Q: What surface does this antibody Fv cover on its target, the bacterial small ribosomal subunit protein uS8?

A: A patch made mostly of loops, with some helix and strand. All structures and binding outcomes here are computed, not measured.

Q: The target sequence is: MENSIIDLVIRIKNGYMAKKEIIESPHSKYKEAILKKLMNLKFIESYSVKGKIKKNIIINLSYEEGNPAITDVKIFSKPGMRLYISYKNLKPVLSGFGYSVLSTSKGIMTDREAKKAKLGGELLFSFW

The starting Fv is: VH: EVTLKESGPALVKPTQTLTLTCTFSGFSLSKSDVLAGWIRQPPGKALEWLANILSPGRKAYNPSLKNRLTISKDTSKNQVVLTMTNMDPVDTATYYCARYTESGALVWGQGTMVTVSS VL: DIQMTQSPSSLSASVGDRVTITCLASEDDPDALAWYQQKPGKAPKLLIYAADKLESGVPSRFSGSGSGTDYTLTISSLQPEDFATYYCQQGYDARTTFGGGTKVEIK

Co-folded model of the target and the binder:
Amino acid sequence: MENSIIDLVIRIKNGYMAKKEIIESPHSKYKEAILKKLMNLKFIESYSVKGKIKKNIIINLSYEEGNPAITDVKIFSKPGMRLYISYKNLKPVLSGFGYSVLSTSKGIMTDREAKKAKLGGELLFSFW
Amino acid sequence: EVTLKESGPALVKPTQTLTLTCTFSGFSLSKSDVLAGWIRQPPGKALEWLANILSPGRKAYNPSLKNRLTISKDTSKNQVVLTMTNMDPVDTATYYCARYTESGALVWGQGTMVTVSS
Amino acid sequence: DIQMTQSPSSLSASVGDRVTITCLASEDDPDALAWYQQKPGKAPKLLIYAADKLESGVPSRFSGSGSGTDYTLTISSLQPEDFATYYCQQGYDARTTFGGGTKVEIK
Repeated sequence: MENSIIDLVIRIKNGYMAKKEIIESPHSKYKEAILKKLMNLKFIESYSVKGKIKKNIIINLSYEEGNPAITDVKIFSKPGMRLYISYKNLKPVLSGFGYSVLSTSKGIMTDREAKKAKLGGELLFSFW
Repeated sequence: EVTLKESGPALVKPTQTLTLTCTFSGFSLSKSDVLAGWIRQPPGKALEWLANILSPGRKAYNPSLKNRLTISKDTSKNQVVLTMTNMDPVDTATYYCARYTESGALVWGQGTMVTVSS
Repeated sequence: DIQMTQSPSSLSASVGDRVTITCLASEDDPDALAWYQQKPGKAPKLLIYAADKLESGVPSRFSGSGSGTDYTLTISSLQPEDFATYYCQQGYDARTTFGGGTKVEIK
């Protein structure tokens, strides 16, 4: 559900604000796709999945000289008020310091990936 | 209204280190994420980007100058600071600080002329 | 890194001429391109942001167009106060890149 993605993004934000090293979230494949993008962009250090039946994701947050890798997030798409955007209307976040995350027909993409692929989609959130 | 003012020496000798300060007014650097940067322009020449800063861990430098540049924020003084080492007469330029709007455009300070000469 | 190739480097034109200036980005990038006017001794002044949006207070004879890698600034009818140097600017991957500038001179 879109609510579970919002919950993940808020947990990451709150984890960084509290300067936590590790946070947890209930597992889903959609969350893994998002976390993989964040890890590849160095906005989290790593993640792992634990458990057999009720799985959790363990997320290692990333700090540079004690500073959070993510400064803030902005949520766009919510249940009952989803935001769809054409690739032509995608704009850089803070001149490329940040990214937007979209759900497209080809999966979870950053704004850069979606623009290159000429794919629009649901604009989920931005982070920086 | 947010304004930016550059300050620093007008004259620097070769090999010395230049320190430039950009003071923000009408806005608190400690209370918001403002992307700021430095650009220079030698007399009669093109604009050359030097560095950008969002936070201590989020900086970018012009690759041709990165070994000479350090950018930092001093949020207690509401300032962005640029340090450039080993100054040379070719570094004579007007130095601008700037901040970015949401559209990625620049809002410029007035600029400060720095001459590098014996 | 994106490199911006701005052309021409200079041009001579008469009042009333239509002037076009181009910027080519080295790779396809989000539309965050801006155009600036700079007169001698002054800081650059924003004309166009987001590739095609006119800044408040800028005369409508200025327009921007383009996307991806190809961008154009057009002055539909050159005026005496338009003699200046023009720069394009784009941000990518936390960096800022300027074109080399185009000096517009009176013929």

How are residues identified?

A: Numbering runs sequentially along each chain. Binder residues carry VH or VL; the others belong to the target.

Q: Does predicted binding rise after VH Leu35Trp + VH Pro56Ser + VL Asp93Ser?

A: No, it falls. Neither this candidate nor the start docks reliably, so contacts cannot explain why.

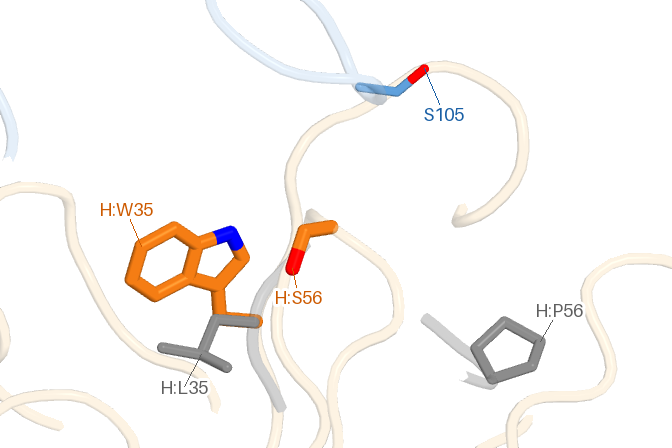
VH Leu35Trp + VH Pro56Ser with target Ser105, the old binder overlaid on the new pose, with old side chains gray, new ones orange and target residues blue. Only one of the repeated predictions is pictured each time, with dashes for its possible hydrogen bonds; the text counts only contacts that most of the models share.

Q: What does VL Ala94Val do to predicted affinity?

A: It reduces it. This adds a branched side chain to CDR-L3, but the binder's placement remains too uncertain to interpret.

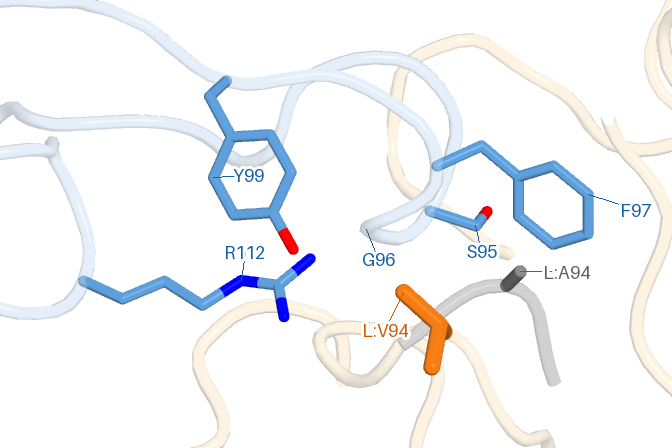
VL Ala94Val with target Ser95, Gly96 and Phe97.

Q: With VH Leu54Arg + VH Arg58Gly + VH Gly104Lys, does the binder hold on any differently?

A: Yes, it is predicted to lose hold. Positive charge shifts within CDR-H2 and enters CDR-H3, with no dependable structure to show which matters.

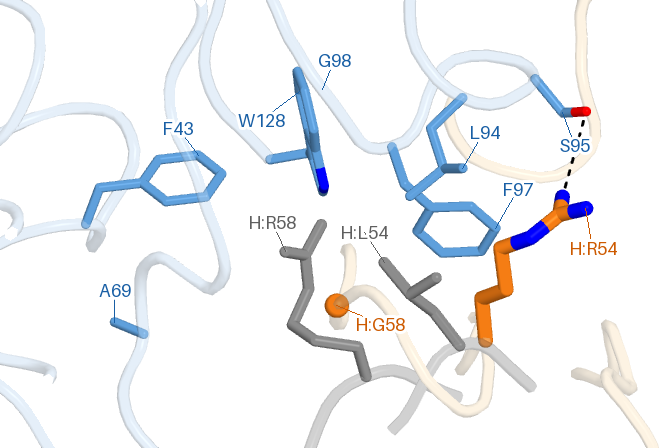
VH Leu54Arg + VH Arg58Gly with target Phe43, Leu94 and Phe97.

Q: Characterise the effect of VH Arg58Leu.

A: Unfavourable: modelled binding suffers. CDR-H2 loses a charged hydrogen-bond donor, though its contacts are unresolved. The start remains the working design.

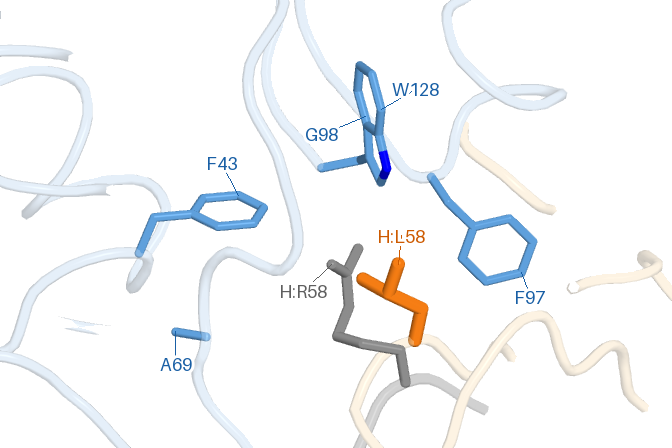
VH Arg58Leu with target Phe43 and Phe97.

Q: True or false: VH Pro56Ser + VL Pro30Ser + VL Ala94Pro costs some binding.

A: False; predicted binding improves greatly, and this becomes the working design. A well-defined complex appears. VH Ser56 rests against target Thr71, VL Ser30 against target Lys115, and VL Pro94 against the target loop of Ser95, Gly96 and Phe97. Removing two prolines may relax their loops while the new one stiffens CDR-L3, but no substitution earns the credit alone.

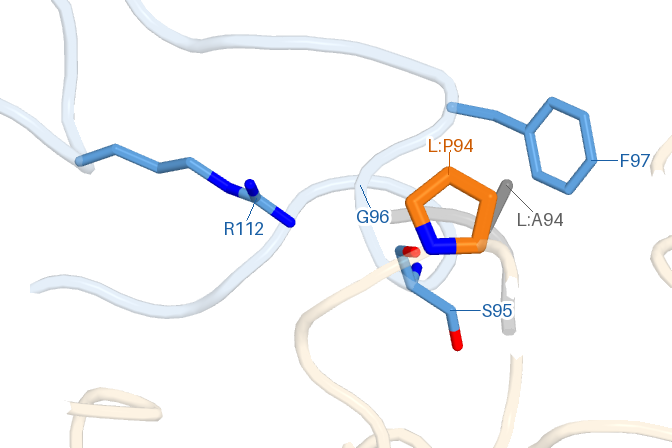
VL Ala94Pro with target Ser95, Gly96 and Phe97.

Q: Is binding preserved with VH Leu54Thr + VL Ser30Asp + VL Pro94Glu?

A: No, it is predicted to drop sharply, and the defined pose disappears. In the working design, VH Leu54 meets target Leu94 and VL Pro94 meets target Phe97. Polar replacements may suit these hydrophobic partners poorly, though the change at VL Ser30 could contribute.

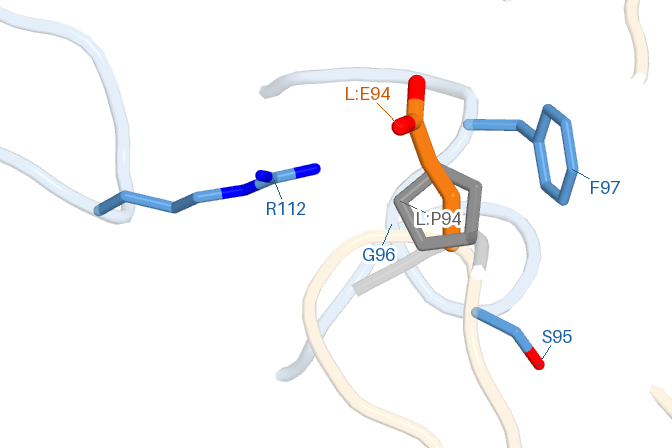
VL Pro94Glu with target Ser95, Phe97 and Arg112.

Q: Determine whether binding rises after VH Arg58Tyr + VH Gly104Leu.

A: No, computed binding falls steeply, leaving no reliable pose. VH Arg58 lies against target Phe43 and Phe97 and hydrogen-bonds to the latter's backbone, an arrangement tyrosine may not reproduce. VH Gly104 grazes target Ser95, where leucine may be too bulky.

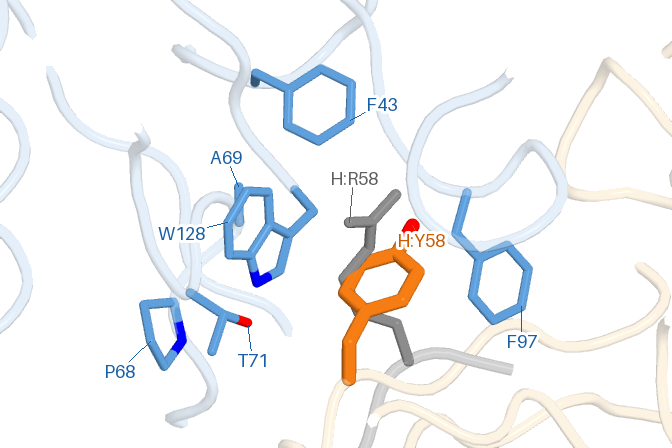
VH Arg58Tyr with target Phe43 and Phe97.

Q: What does VH Leu35Phe do to affinity?

A: It greatly reduces predicted affinity, and docking becomes uncertain. VH Leu35 in CDR-H1 sits against target Phe97. Phenylalanine is also hydrophobic, so size or shape is the likely problem.

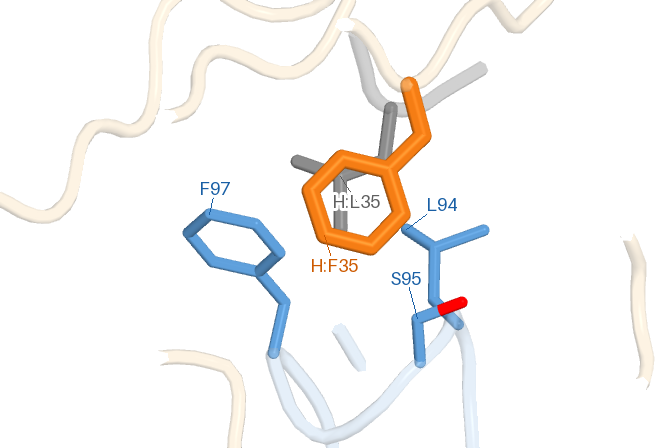
VH Leu35Phe with target Leu94, Ser95 and Phe97.

Q: If we swap in VH Lys31Gly + VH Gly57Ala + VL Gly91Asn, does the hold change?

A: Not really; the prediction is about the same, so the working design stays. VH position 31 has no lasting contact either way. VH Ala57 sits closer against target Asn67, while VL Asn91 loses glycine's backbone hydrogen bond to target Ser95. Gains and losses may cancel.

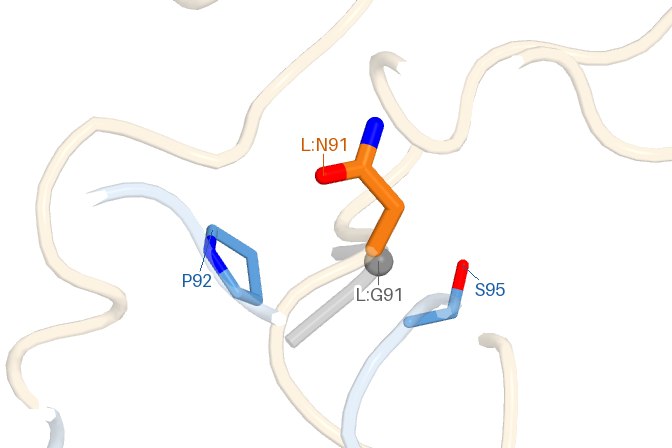
VL Gly91Asn with target Pro92 and Ser95.

Q: Characterise the effect of VL Tyr92Glu.

A: Unfavourable: expected binding weakens. The tyrosine contacts target Pro92 and Arg112, and its backbone hydrogen-bonds to that arginine. Glutamate keeps only the proline contact and forms no salt bridge despite its complementary charge. Hydrogen bonds to target Ser95 and Trp128 also disappear elsewhere.

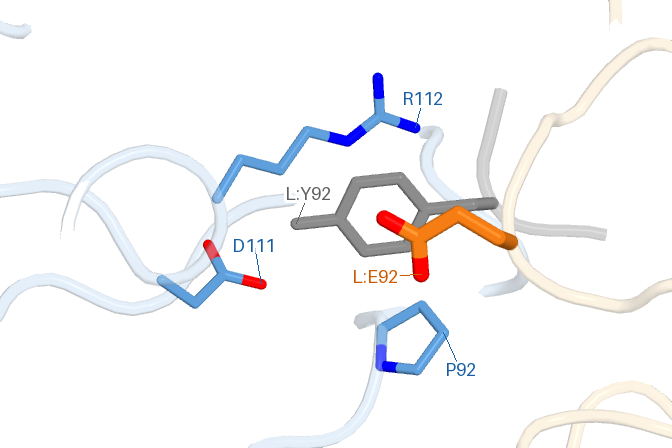
VL Tyr92Glu with target Pro92, Asp111 and Arg112.

Q: True or false: VH Asp33Leu + VH Asn52Leu costs some binding.

A: True, predicted binding declines. VH Leu33 keeps aspartate's contact with target Leu94 but loses Trp128, while VH Leu52 still meets target Phe97. Neighbouring VH Ser32 loses hydrogen bonds to target Asp72 and Trp128, which extra hydrophobic surface apparently cannot replace.

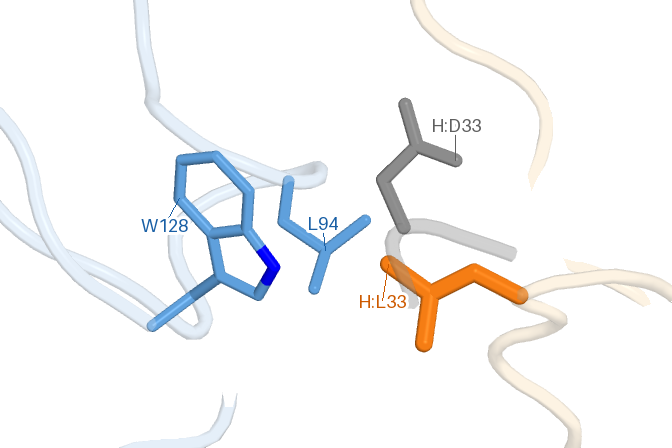
VH Asp33Leu with target Leu94 and Trp128.

Q: Is binding preserved with VH Tyr100His + VL Asp29Ile?

A: Preserved and improved in the prediction, so both join the working design. Where tyrosine only brushes target Ser95, the smaller VH His100 hydrogen-bonds to it. VH Leu54 also gains target Phe97, although VL Tyr92 loses its bond to target Arg112. VL position 29 makes no stable contact before or after, so histidine is the likelier cause, but it is not isolated.

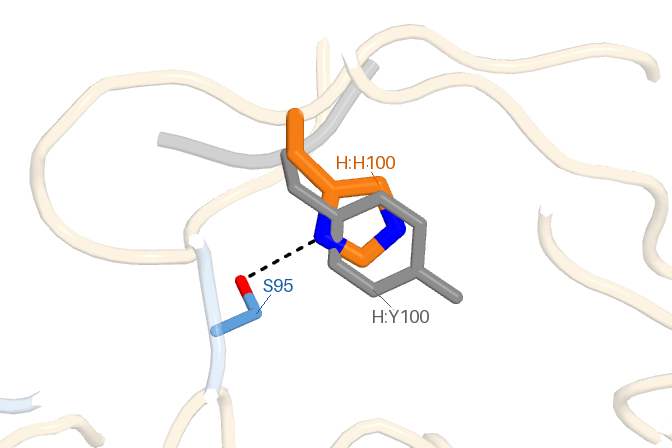
VH Tyr100His with target Ser95.

Q: Does binding rise after VH Gly104Ser + VL Pro94Ser?

A: No, modelled binding stays about flat, and neither is kept. VH Ser104 settles against target Ser95. VL Ser94 retains contact with target Phe97 and trades packing on Gly96 for a backbone-to-backbone hydrogen bond with Ser95. Small polar side chains seem tolerated here.

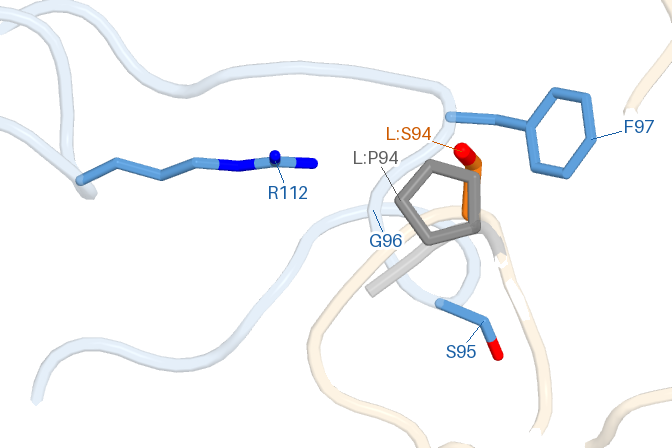
VL Pro94Ser with target Ser95, Gly96 and Phe97.

Q: What does VH Arg58Tyr alone do to affinity?

A: It cuts predicted affinity severely, and the pose becomes unreliable. Since leucine also fares worse here, the site probably needs both arginine's long chain, against target Phe43 and Phe97, and its hydrogen-bonding tip.

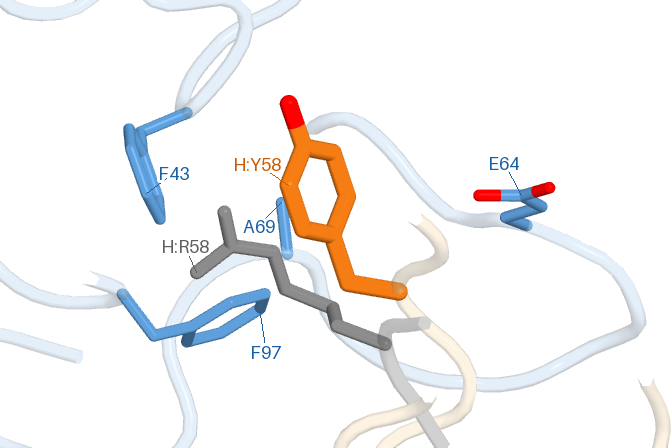
VH Arg58Tyr with target Phe43, Glu64 and Phe97.

Q: With VH Gly57Pro, does the binder hold on any differently?

A: Yes, it is predicted to hold on better, and this becomes the working design. Glycine skims target Asn67, whereas proline rests against target Glu64 and may steady CDR-H2. VH Asp33 takes over hydrogen bonding to target Trp128 from VH Ser32, though it also approaches the like-charged target Asp72.

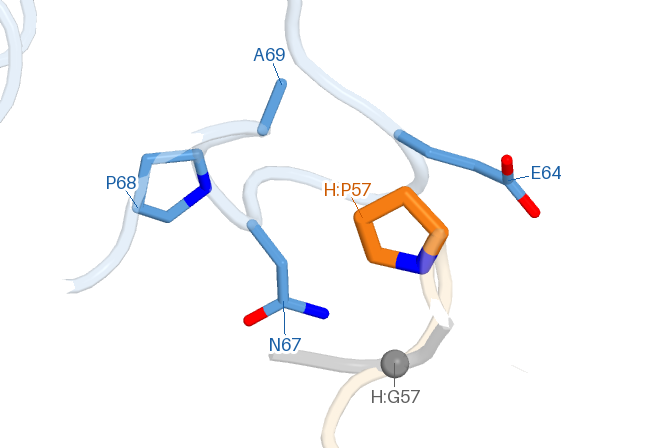
VH Gly57Pro with target Glu64 and Asn67, the old binder overlaid on the new pose.

Q: Characterise the effect of VH Pro57Ile + VH Lys59Val + VL Asp93His.

A: Neutral: computed binding is essentially unaltered, and the working design stands. VH Ile57 contacts target Glu64 and Asn67, and VH position 59 still only grazes target Phe97. VL His93 gives up aspartate's salt bridge to target Arg112. Regained hydrogen bonds from VH Ser32 and less repulsion at VH Asp33 may compensate.

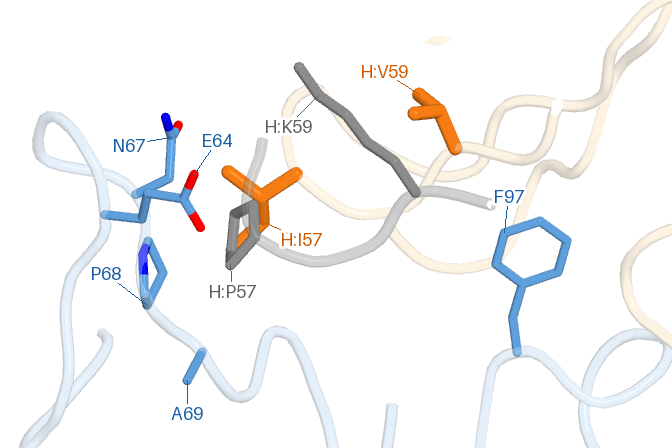
VH Pro57Ile + VH Lys59Val with target Glu64, Asn67 and Phe97.

Q: True or false: VH Leu35His + VL Gly91Ala costs some binding.

A: True, and the predicted loss is large. VH His35 still meets target Phe97, and VL Ala91, like glycine, lightly touches target Pro92 and Ser95. However, VH His100 loses its hydrogen bond to that serine. A polar ring may suit target Phe97 poorly, but the contacts only partly explain such a drop.

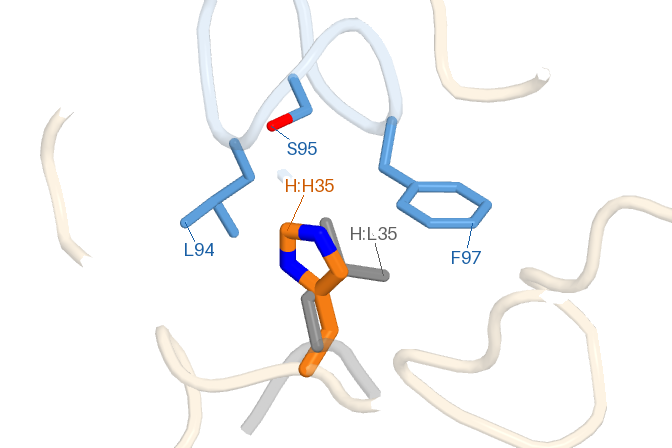
VH Leu35His with target Leu94, Ser95 and Phe97.

Q: Which candidate is best overall?

A: The one carrying VH Pro56Ser + VH Gly57Pro + VH Tyr100His + VL Asp29Ile + VL Pro30Ser + VL Ala94Pro. It has a well-defined interface and is predicted to bind far better than the start.

Its sequence is: VH: EVTLKESGPALVKPTQTLTLTCTFSGFSLSKSDVLAGWIRQPPGKALEWLANILSSPRKAYNPSLKNRLTISKDTSKNQVVLTMTNMDPVDTATYYCARHTESGALVWGQGTMVTVSS VL: DIQMTQSPSSLSASVGDRVTITCLASEDISDALAWYQQKPGKAPKLLIYAADKLESGVPSRFSGSGSGTDYTLTISSLQPEDFATYYCQQGYDPRTTFGGGTKVEIK

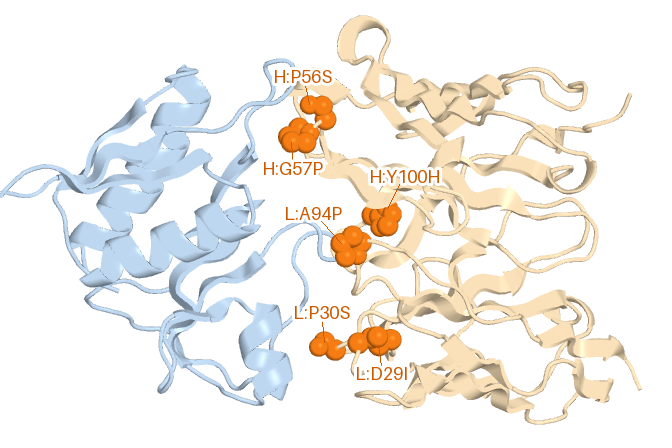
The whole final complex, with the target pale blue, the binder pale orange and side chains that differ from the start as orange spheres.

Q: What does this target want from a binder?

A: The predictions favour a close fit around target Phe97, made by VH Leu35, VH Asn52, VH Leu54, VH Arg58, VH Ala60 and VL Pro94. The clearest preferences are aliphatic leucine at VH 35 and long, hydrogen-bonding arginine at VH 58, which in the final design bonds to the backbone of target Lys42. Proline suits VH 57 and VL 94, with isoleucine and serine, respectively, tolerated in combinations.

Around that core, they favour compact hydrogen-bonding residues: VH Asp33 for target Trp128, VH Ser56 for target Glu64 and Asn67, VH His100 for target Ser95, and VL Ser30 for target Lys115. Aromatic VL Tyr92 covers target Pro92. Acidic VL Asp28, VL Asp31 and VL Asp93 pair with target Lys115, Lys91 and Arg112, though the last pair appears replaceable.

They argue against rings at VH 35, replacing VH Arg58, and glutamate at VL 92. Less certainly, because these substitutions come in groups, they disfavour bulk at VH 104, polar residues at VH 54, glutamate at VL 94, and leucines at VH 33 and VH 52.